# Building a nanobody interface around an aspartate of YidE

An aspartate juts from a helix in the RCK C-terminal domain of YidE, a putative transport protein from Escherichia coli O8. With a glutamate on a nearby strand, it forms an acidic patch where a nanobody rests its CDR2 and CDR3 loops.

Target sequence: DTSLSTKGTDLRVERVVVTNENVLGKRIRDLHFKERYDVVISRLNRAGVELVASGDISLQFGDILNLVGRPSAIDAVANVLGN

Starting nanobody: DVQLVESGGGLVQPGGSLRLSCAASGFTISTYTTGWFRQAPGKEREFIGGIRGNGVNPYYAVSVKGRFTISRDNSKNTLYLQMNSLRPEDTAVYYCAAANKYPLYDPSGYDYWGQGTLVTVSS

In silico complex, binder last:
Amino acid sequence: DTSLSTKGTDLRVERVVVTNENVLGKRIRDLHFKERYDVVISRLNRAGVELVASGDISLQFGDILNLVGRPSAIDAVANVLGN
Amino acid sequence: DVQLVESGGGLVQPGGSLRLSCAASGFTISTYTTGWFRQAPGKEREFIGGIRGNGVNPYYAVSVKGRFTISRDNSKNTLYLQMNSLRPEDTAVYYCAAANKYPLYDPSGYDYWGQGTLVTVSS
Repeated sequence: DTSLSTKGTDLRVERVVVTNENVLGKRIRDLHFKERYDVVISRLNRAGVELVASGDISLQFGDILNLVGRPSAIDAVANVLGN
Repeated sequence: DVQLVESGGGLVQPGGSLRLSCAASGFTISTYTTGWFRQAPGKEREFIGGIRGNGVNPYYAVSVKGRFTISRDNSKNTLYLQMNSLRPEDTAVYYCAAANKYPLYDPSGYDYWGQGTLVTVSS
């Protein structure tokens, strides 16, 4: 899907793949994306299965995350996930 | 050496279509963040659309969404920009760009730039 531009707020929704060794095995809540970047993970797709993005889920290589946030914040999170 | 070469620019009437190509050498286009930017005279370089290196889909600026489409041909290591329903406001020099890291929207995050190709939309 394409990015979403909202009224009066430049929020985007993007699908980004987890490829960075340094985040594998970490739980979503331990990444602190909301606190650090004001980015929310709204969905997680794992091997074709849509999962609720619960804080207890640990990231695996190839997970596809739906990220919601401002463009610069999504850029920063994408670098964390794919570095 | 990393090199990006745009082609396909030209003069086109409003409502027309044009396809730009960006041939890459020295790196594999599918593993890099790649994007299209444009710059009209007297204006700053504007993000048009791109594909993040660890992304799934292309993403587009609101001003071009629904009219422009980005695609890649990995066998030719080439990025394309299909521009439909062109307007005089689309007149600009169009650049392709690539980044080893994953930022998409900010031109300062891109390491490599093509020379640009001029698109003029005018009757």

Every structure and outcome here is computed rather than measured, with effects judged from the predicted interface. Numbering runs sequentially along each chain, not by an antibody scheme, making the target's acidic pair Glu14 and Asp75. Mutated residues always belong to the binder, and those they touch to the target. Each mutant builds on the current lead, initially the starting nanobody.

## 1. Arg52 to Leu, Val56 to Thr

In CDR2, Arg52 forms salt bridges with target Glu14 and Asp75, while Val56 rests against Arg15 and Ile64. The mutant is predicted to bind far less strongly than the current lead. No reliable pose emerges; lost charge pairing is a likely contributor.

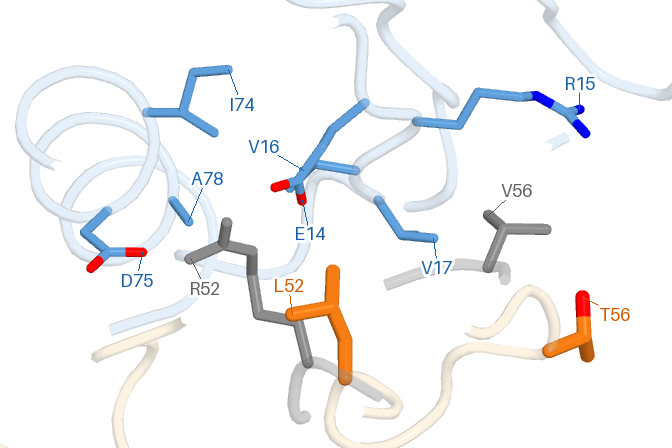
Arg52 to Leu and Val56 to Thr overlaid on the lead's pose, with old side chains gray, new ones orange and target residues, including Glu14, Arg15 and Asp75, blue. The close-ups each come from a single predicted structure, whose polar contacts are dashed; a bond that most other predictions lack is treated as absent in the text.

## 2. Pro103 to Val, Tyr105 to Gly

In CDR3, Pro103 touches target Asp75, while Tyr105 lies against Arg12, Glu14 and Pro71 and hydrogen-bonds to Glu14. With both mutations, modelled binding appears much looser. The binder's placement becomes uncertain, perhaps because glycine leaves the ring's space empty.

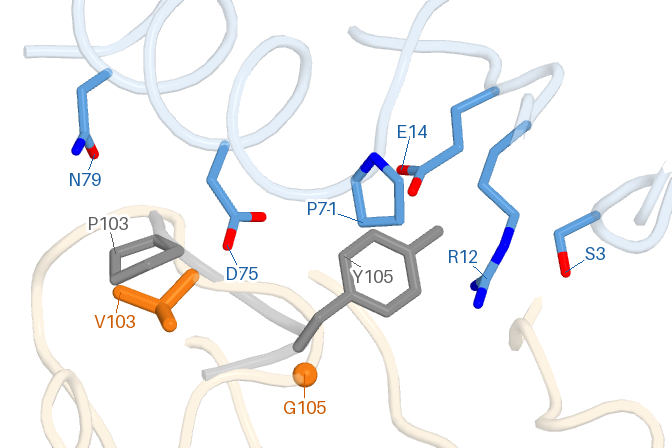
Pro103 to Val and Tyr105 to Gly, overlaid near target Glu14, Pro71 and Asp75.

## 3. Tyr102 to Asn

Tyr102 in CDR3 covers target Ala78, Asn79, Gly82 and Asn83, around the helix's end. For predicted binding, asparagine is a large step backward. No convincing pose remains, suggesting that this version of the loop relies on the ring's broad contact.

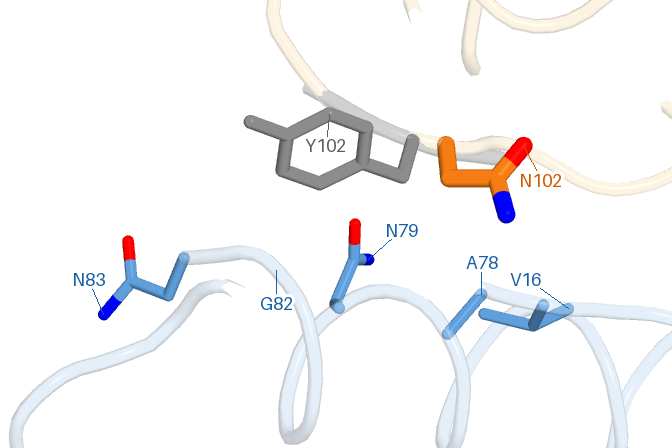
Tyr102 to Asn, overlaid near target Ala78, Asn79 and Gly82.

## 4. Tyr59 to Lys, Leu104 to His

Tyr59 in CDR2 touches target Asp1 and Glu14 and hydrogen-bonds to Arg15's backbone; Leu104 bonds to Asp75 through its own backbone. The computed interface is plausibly far less stable afterward. Without a dependable pose, contacts cannot show which mutation is responsible.

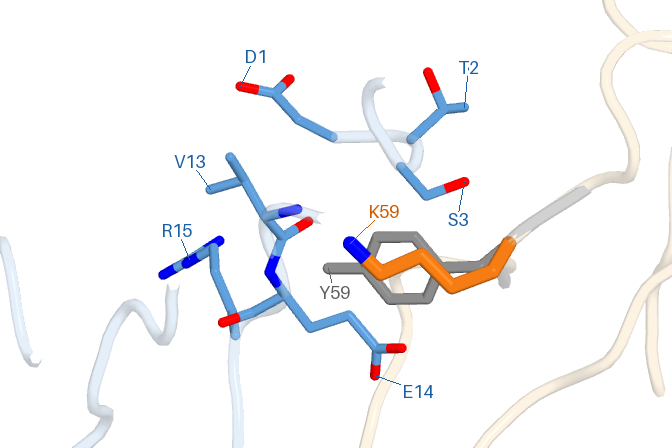
Tyr59 to Lys, overlaid near target Asp1, Glu14 and Arg15.

## 5. Tyr59 to Trp, Pro103 to Leu

Tyr59 meets the target's strand at Glu14 and Arg15, and Pro103 its helix at Asp75. This mutant is expected to bind much less strongly than the current lead. Its pose is unresolved. Tryptophan's bulk and missing hydroxyl may matter, though leucine could contribute.

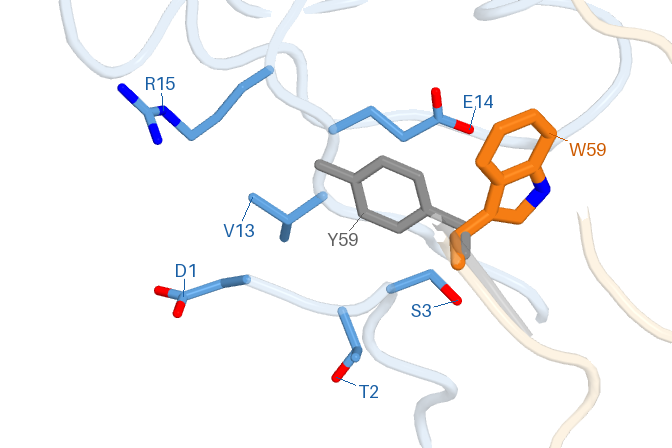
Tyr59 to Trp, overlaid near target Glu14 and Arg15.

## 6. Pro103 to Gln

Pro103 leans on target Asp75 but has no polar side-chain group. With glutamine, the modelled binder appears to hold more tightly, and it becomes the current lead.

Gln103 keeps that contact and adds a hydrogen bond to target Asn79, a plausible source of the gain. Binder Arg52 also reaches Ile74, and Tyr102 shifts a hydrogen bond from the target backbone at Gly82 to Asn83.

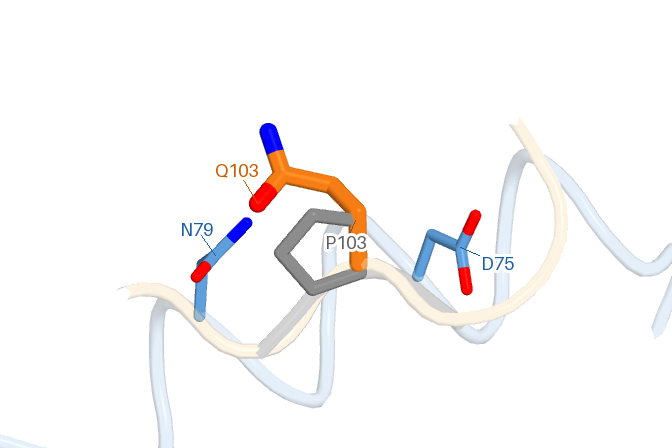
Pro103 to Gln beside target Asp75 and Asn79.

## 7. Arg52 to Gly, Tyr105 to Thr

Arg52 and Tyr105 both engage target Glu14 and Asp75, from different loops. In predicted binding, replacing them is a major setback. No credible pose survives, probably because two small residues cannot span the acidic patch.

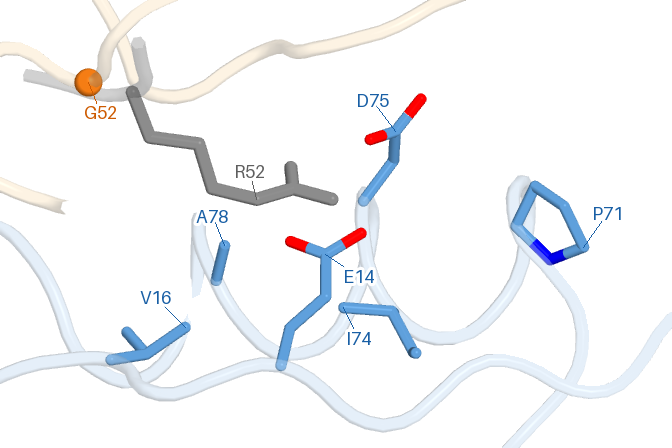
Arg52 to Gly, overlaid near target Glu14, Ile74 and Asp75.

## 8. Tyr59 to Val, Tyr105 to Leu

Both tyrosines press against target Glu14, and each supplies a side-chain hydrogen bond. After the swap, the modelled interface is plausibly much less stable. Its geometry is uncertain, but valine and leucine offer neither flat rings nor hydroxyls, so greasiness alone seems insufficient.

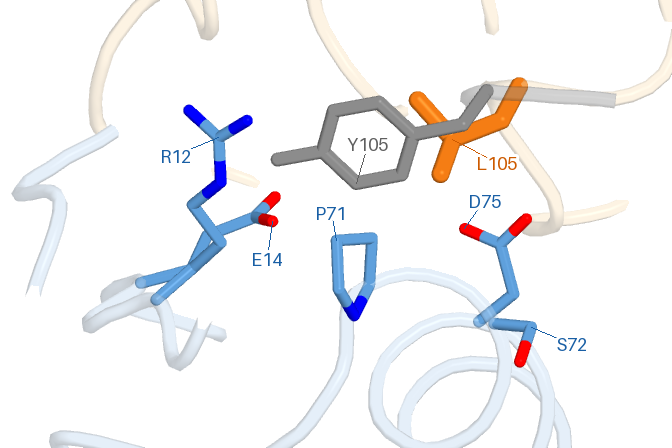
Tyr105 to Leu beside target Arg12, Glu14 and Pro71.

## 9. Arg52 to Ile, Tyr105 to Thr

Besides its salt bridges, Arg52 lies along target Ile74 and Ala78; Tyr105 covers Glu14 and Pro71. Predicted binding falls far below the current lead's, with no settled pose. Isoleucine could suit the nonpolar neighbors, but presumably neither replacement reaches Glu14.

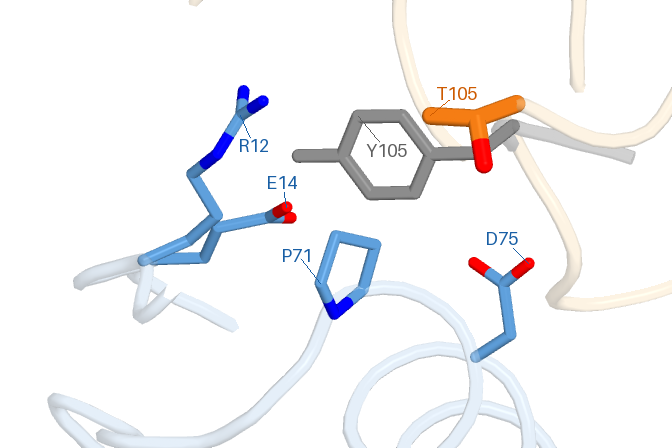
Tyr105 to Thr, overlaid near target Glu14, Pro71 and Asp75.

## 10. Gln103 to Ser, Tyr105 to Ser

Gln103 hydrogen-bonds to target Asn79, and Tyr105 to Glu14. With two serines, computed binding appears far weaker. No trustworthy pose results. Serine retains a hydroxyl, but probably holds it too close to the backbone to stand in for tyrosine.

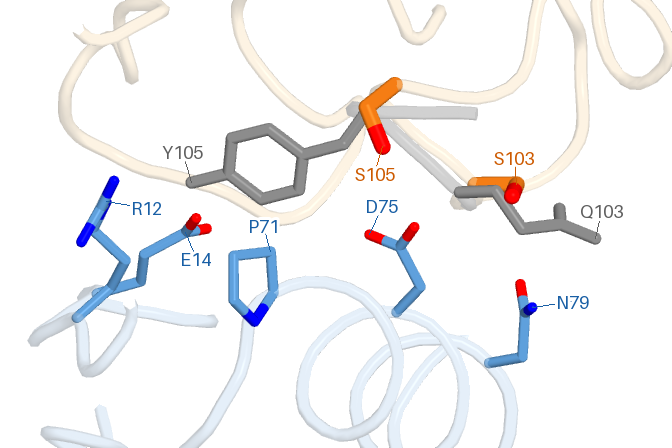
Gln103 to Ser and Tyr105 to Ser beside target Glu14, Asp75 and Asn79.

## 11. Val56 to Thr, Tyr105 to Gly

Val56 sits against target Arg15 and Ile64, and Tyr105 against Glu14 and Pro71. The pair of mutations is a large predicted step backward. The binder cannot be placed reliably, possibly because two packing sites are disturbed together.

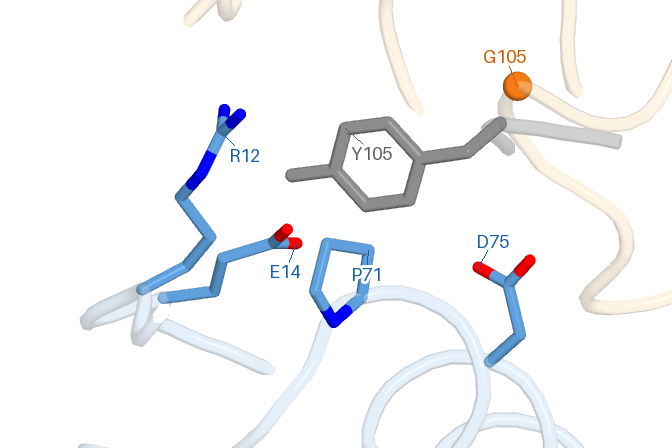
Tyr105 to Gly, overlaid near target Glu14 and Pro71.

## 12. Arg52 to Leu

Here Arg52, the bridge between target Glu14 and Asp75, changes alone. The predicted interface is plausibly far less stable, and no clear pose forms. Leucine is shorter and uncharged, which likely leaves both carboxylates without their positive partner.

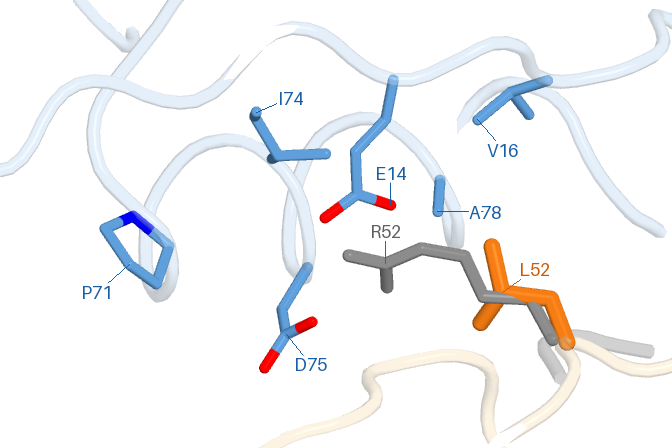
Arg52 to Leu, overlaid near target Glu14, Asp75 and Ala78.

## 13. Tyr102 to Asn, Gln103 to Val

Tyr102 covers the end of the target helix, while Gln103 contacts Asp75 and Asn79. This mutant is predicted to bind more strongly than the current lead, and both mutations carry forward.

Asn102 nestles against target Ala78 and Asn79 and hydrogen-bonds to Ala78's backbone. Val103 touches only Asp75, and binder Asn54 gains a hydrogen bond to Val17's backbone. Asn102 fared badly beside proline in mutant 3, so its effect seems to depend on its neighbor, perhaps through loop shape.

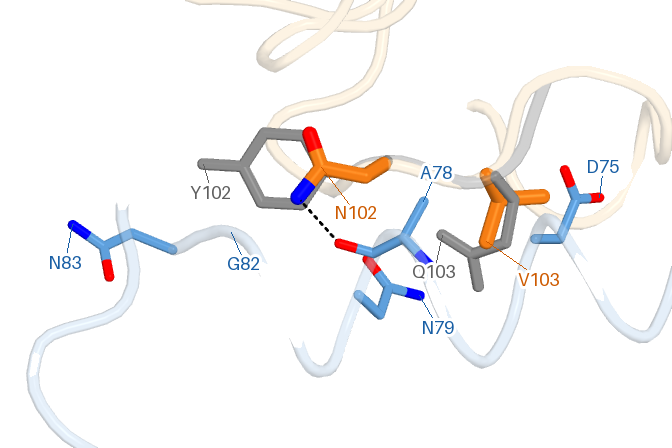
Tyr102 to Asn and Gln103 to Val beside target Asp75, Ala78 and Asn79.

## 14. Asn102 to Leu

Asn102 touches target Asn79 and offers its amide to Ala78's backbone. With leucine, the modelled binder appears to hold far less tightly and lacks a definite pose. The side chains are similar in size, so amide polarity or shape probably matters in this loop.

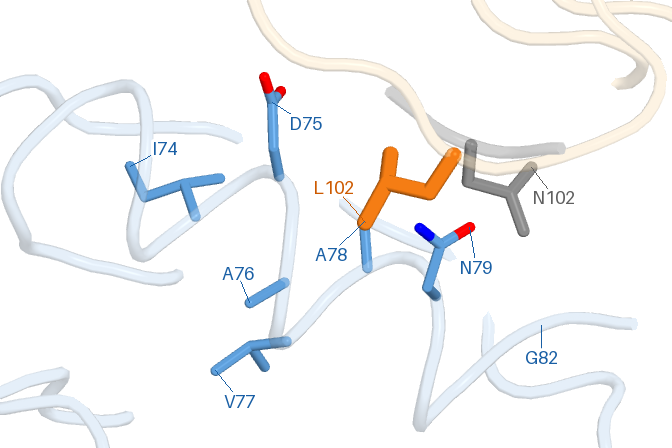
Asn102 to Leu, overlaid near target Ala78 and Asn79.

## 15. Val56 to Thr

Val56 presents a small nonpolar surface to target Arg15 and Ile64. For expected binding, threonine is a step backward. Thr56 only grazes Arg15 and Val17, although binder Tyr105 gains contact with Asp75. Trading a methyl for a hydroxyl likely spoils the hydrophobic fit against Ile64.

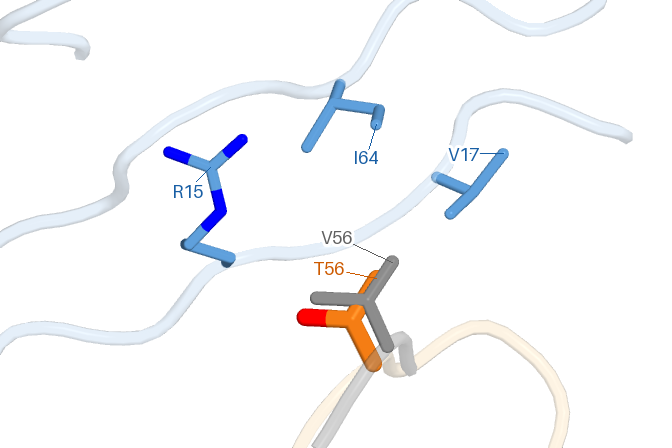
Val56 to Thr beside target Arg15, Val17 and Ile64.

## 16. Val103 to Leu, Tyr105 to Ser

Val103 touches target Asp75, while Tyr105 spans Glu14 and Pro71. The resulting computed interface is plausibly much less stable, with no reliable pose. Losing the ring is a likely cause, though leucine's effect cannot be separated.

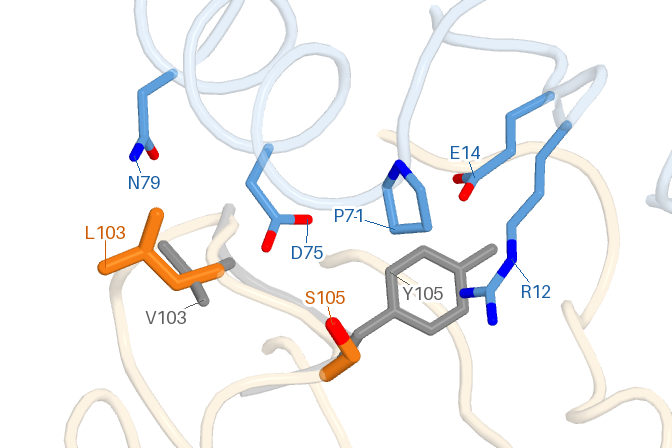
Val103 to Leu and Tyr105 to Ser beside target Glu14, Pro71 and Asp75.

## 17. Ala99 to Leu, Val103 to Thr

Ala99, early in CDR3, makes no lasting target contact; Val103 rests on Asp75. The mutant is predicted to bind more strongly than the current lead and replaces it.

Thr103 keeps valine's branched shape and Asp75 contact while adding a hydrogen bond to target Asn79. Binder Asn54 loses touch with Gly82. The new bond may explain the gain, but Leu99, still without a steady contact, could help indirectly.

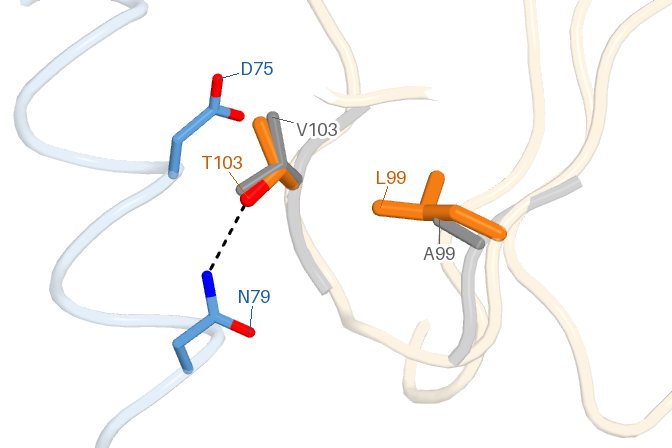
Ala99 to Leu and Val103 to Thr, with target Asp75 and Asn79.

## 18. Tyr59 to Phe, Asp106 to Pro

Tyr59 touches target Glu14 and hydrogen-bonds to Arg15's backbone; Asp106 in CDR3 just brushes Asp75. With these mutations, predicted binding appears far looser.

The pose shifts: Phe59 meets target Arg12, Pro106 makes no persistent contact, and binder Tyr105 stops packing against Glu14. The missing hydroxyl, proline's backbone constraint or both could be responsible.

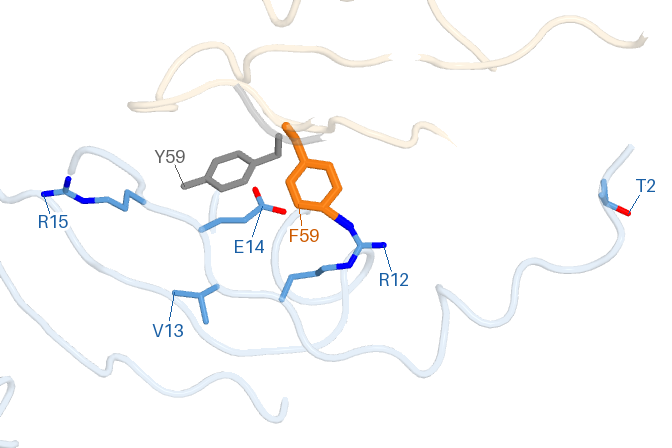
Tyr59 to Phe beside target Arg12, Glu14 and Arg15.

## 19. Arg52 to Thr

Arg52 still pairs with target Glu14 and Asp75 and lies along Ile74 and Ala78. In computed binding, threonine is a large loss against the current lead. The pose is undetermined; a short, neutral side chain presumably cannot bridge the acids, even when polar.

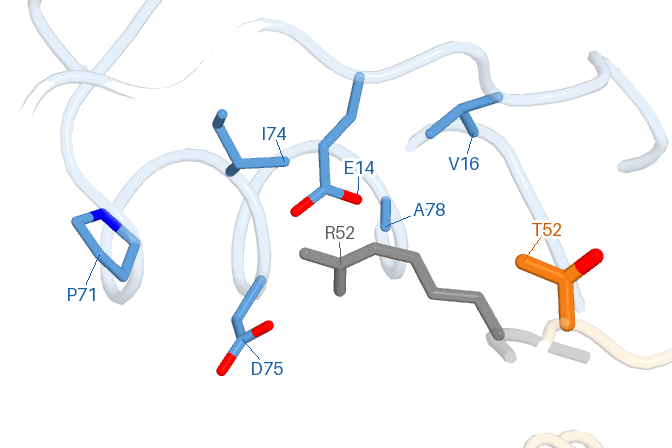
Arg52 to Thr, overlaid near target Glu14, Ile74 and Asp75.

## What this target wants

The best design is mutant 17, predicted to bind far better than the start. Its net mutations are Ala99 to Leu, Tyr102 to Asn and Pro103 to Thr.

Final sequence: DVQLVESGGGLVQPGGSLRLSCAASGFTISTYTTGWFRQAPGKEREFIGGIRGNGVNPYYAVSVKGRFTISRDNSKNTLYLQMNSLRPEDTAVYYCAALNKNTLYDPSGYDYWGQGTLVTVSS

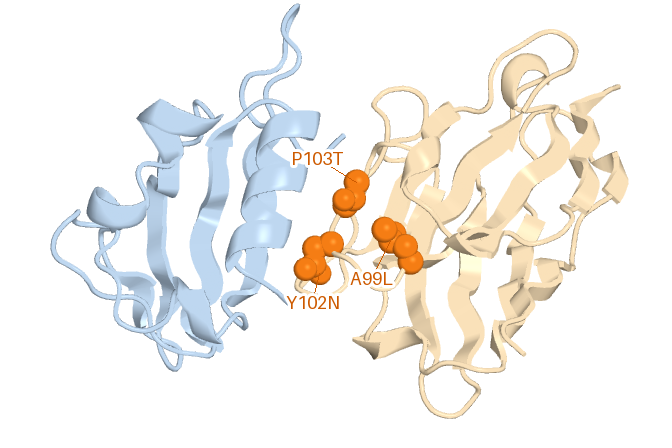
The final complex, with the target pale blue, the binder pale orange and side chains that differ from the start as orange spheres.

The predictions favor a long, positive Arg52 between target Glu14 and Asp75, supported by binder Tyr59 and Tyr105, which combine ring packing with hydrogen bonds. Neither tyrosine is mutated alone, so their individual importance is inferred. Along the target strand, the models favor nonpolar Val56 and retain Asn54's bonds to target Val17.

Against the helix, the binder's Leu104 backbone holds target Asp75, and the favored pairing is Asn102 with Thr103, compact polar residues that meet target Asn79. Those two positions are best judged together.

The predictions argue against shortening and neutralizing binder position 52, replacing the tyrosines at 59 and 105, making 56 polar, or putting leucine at 102.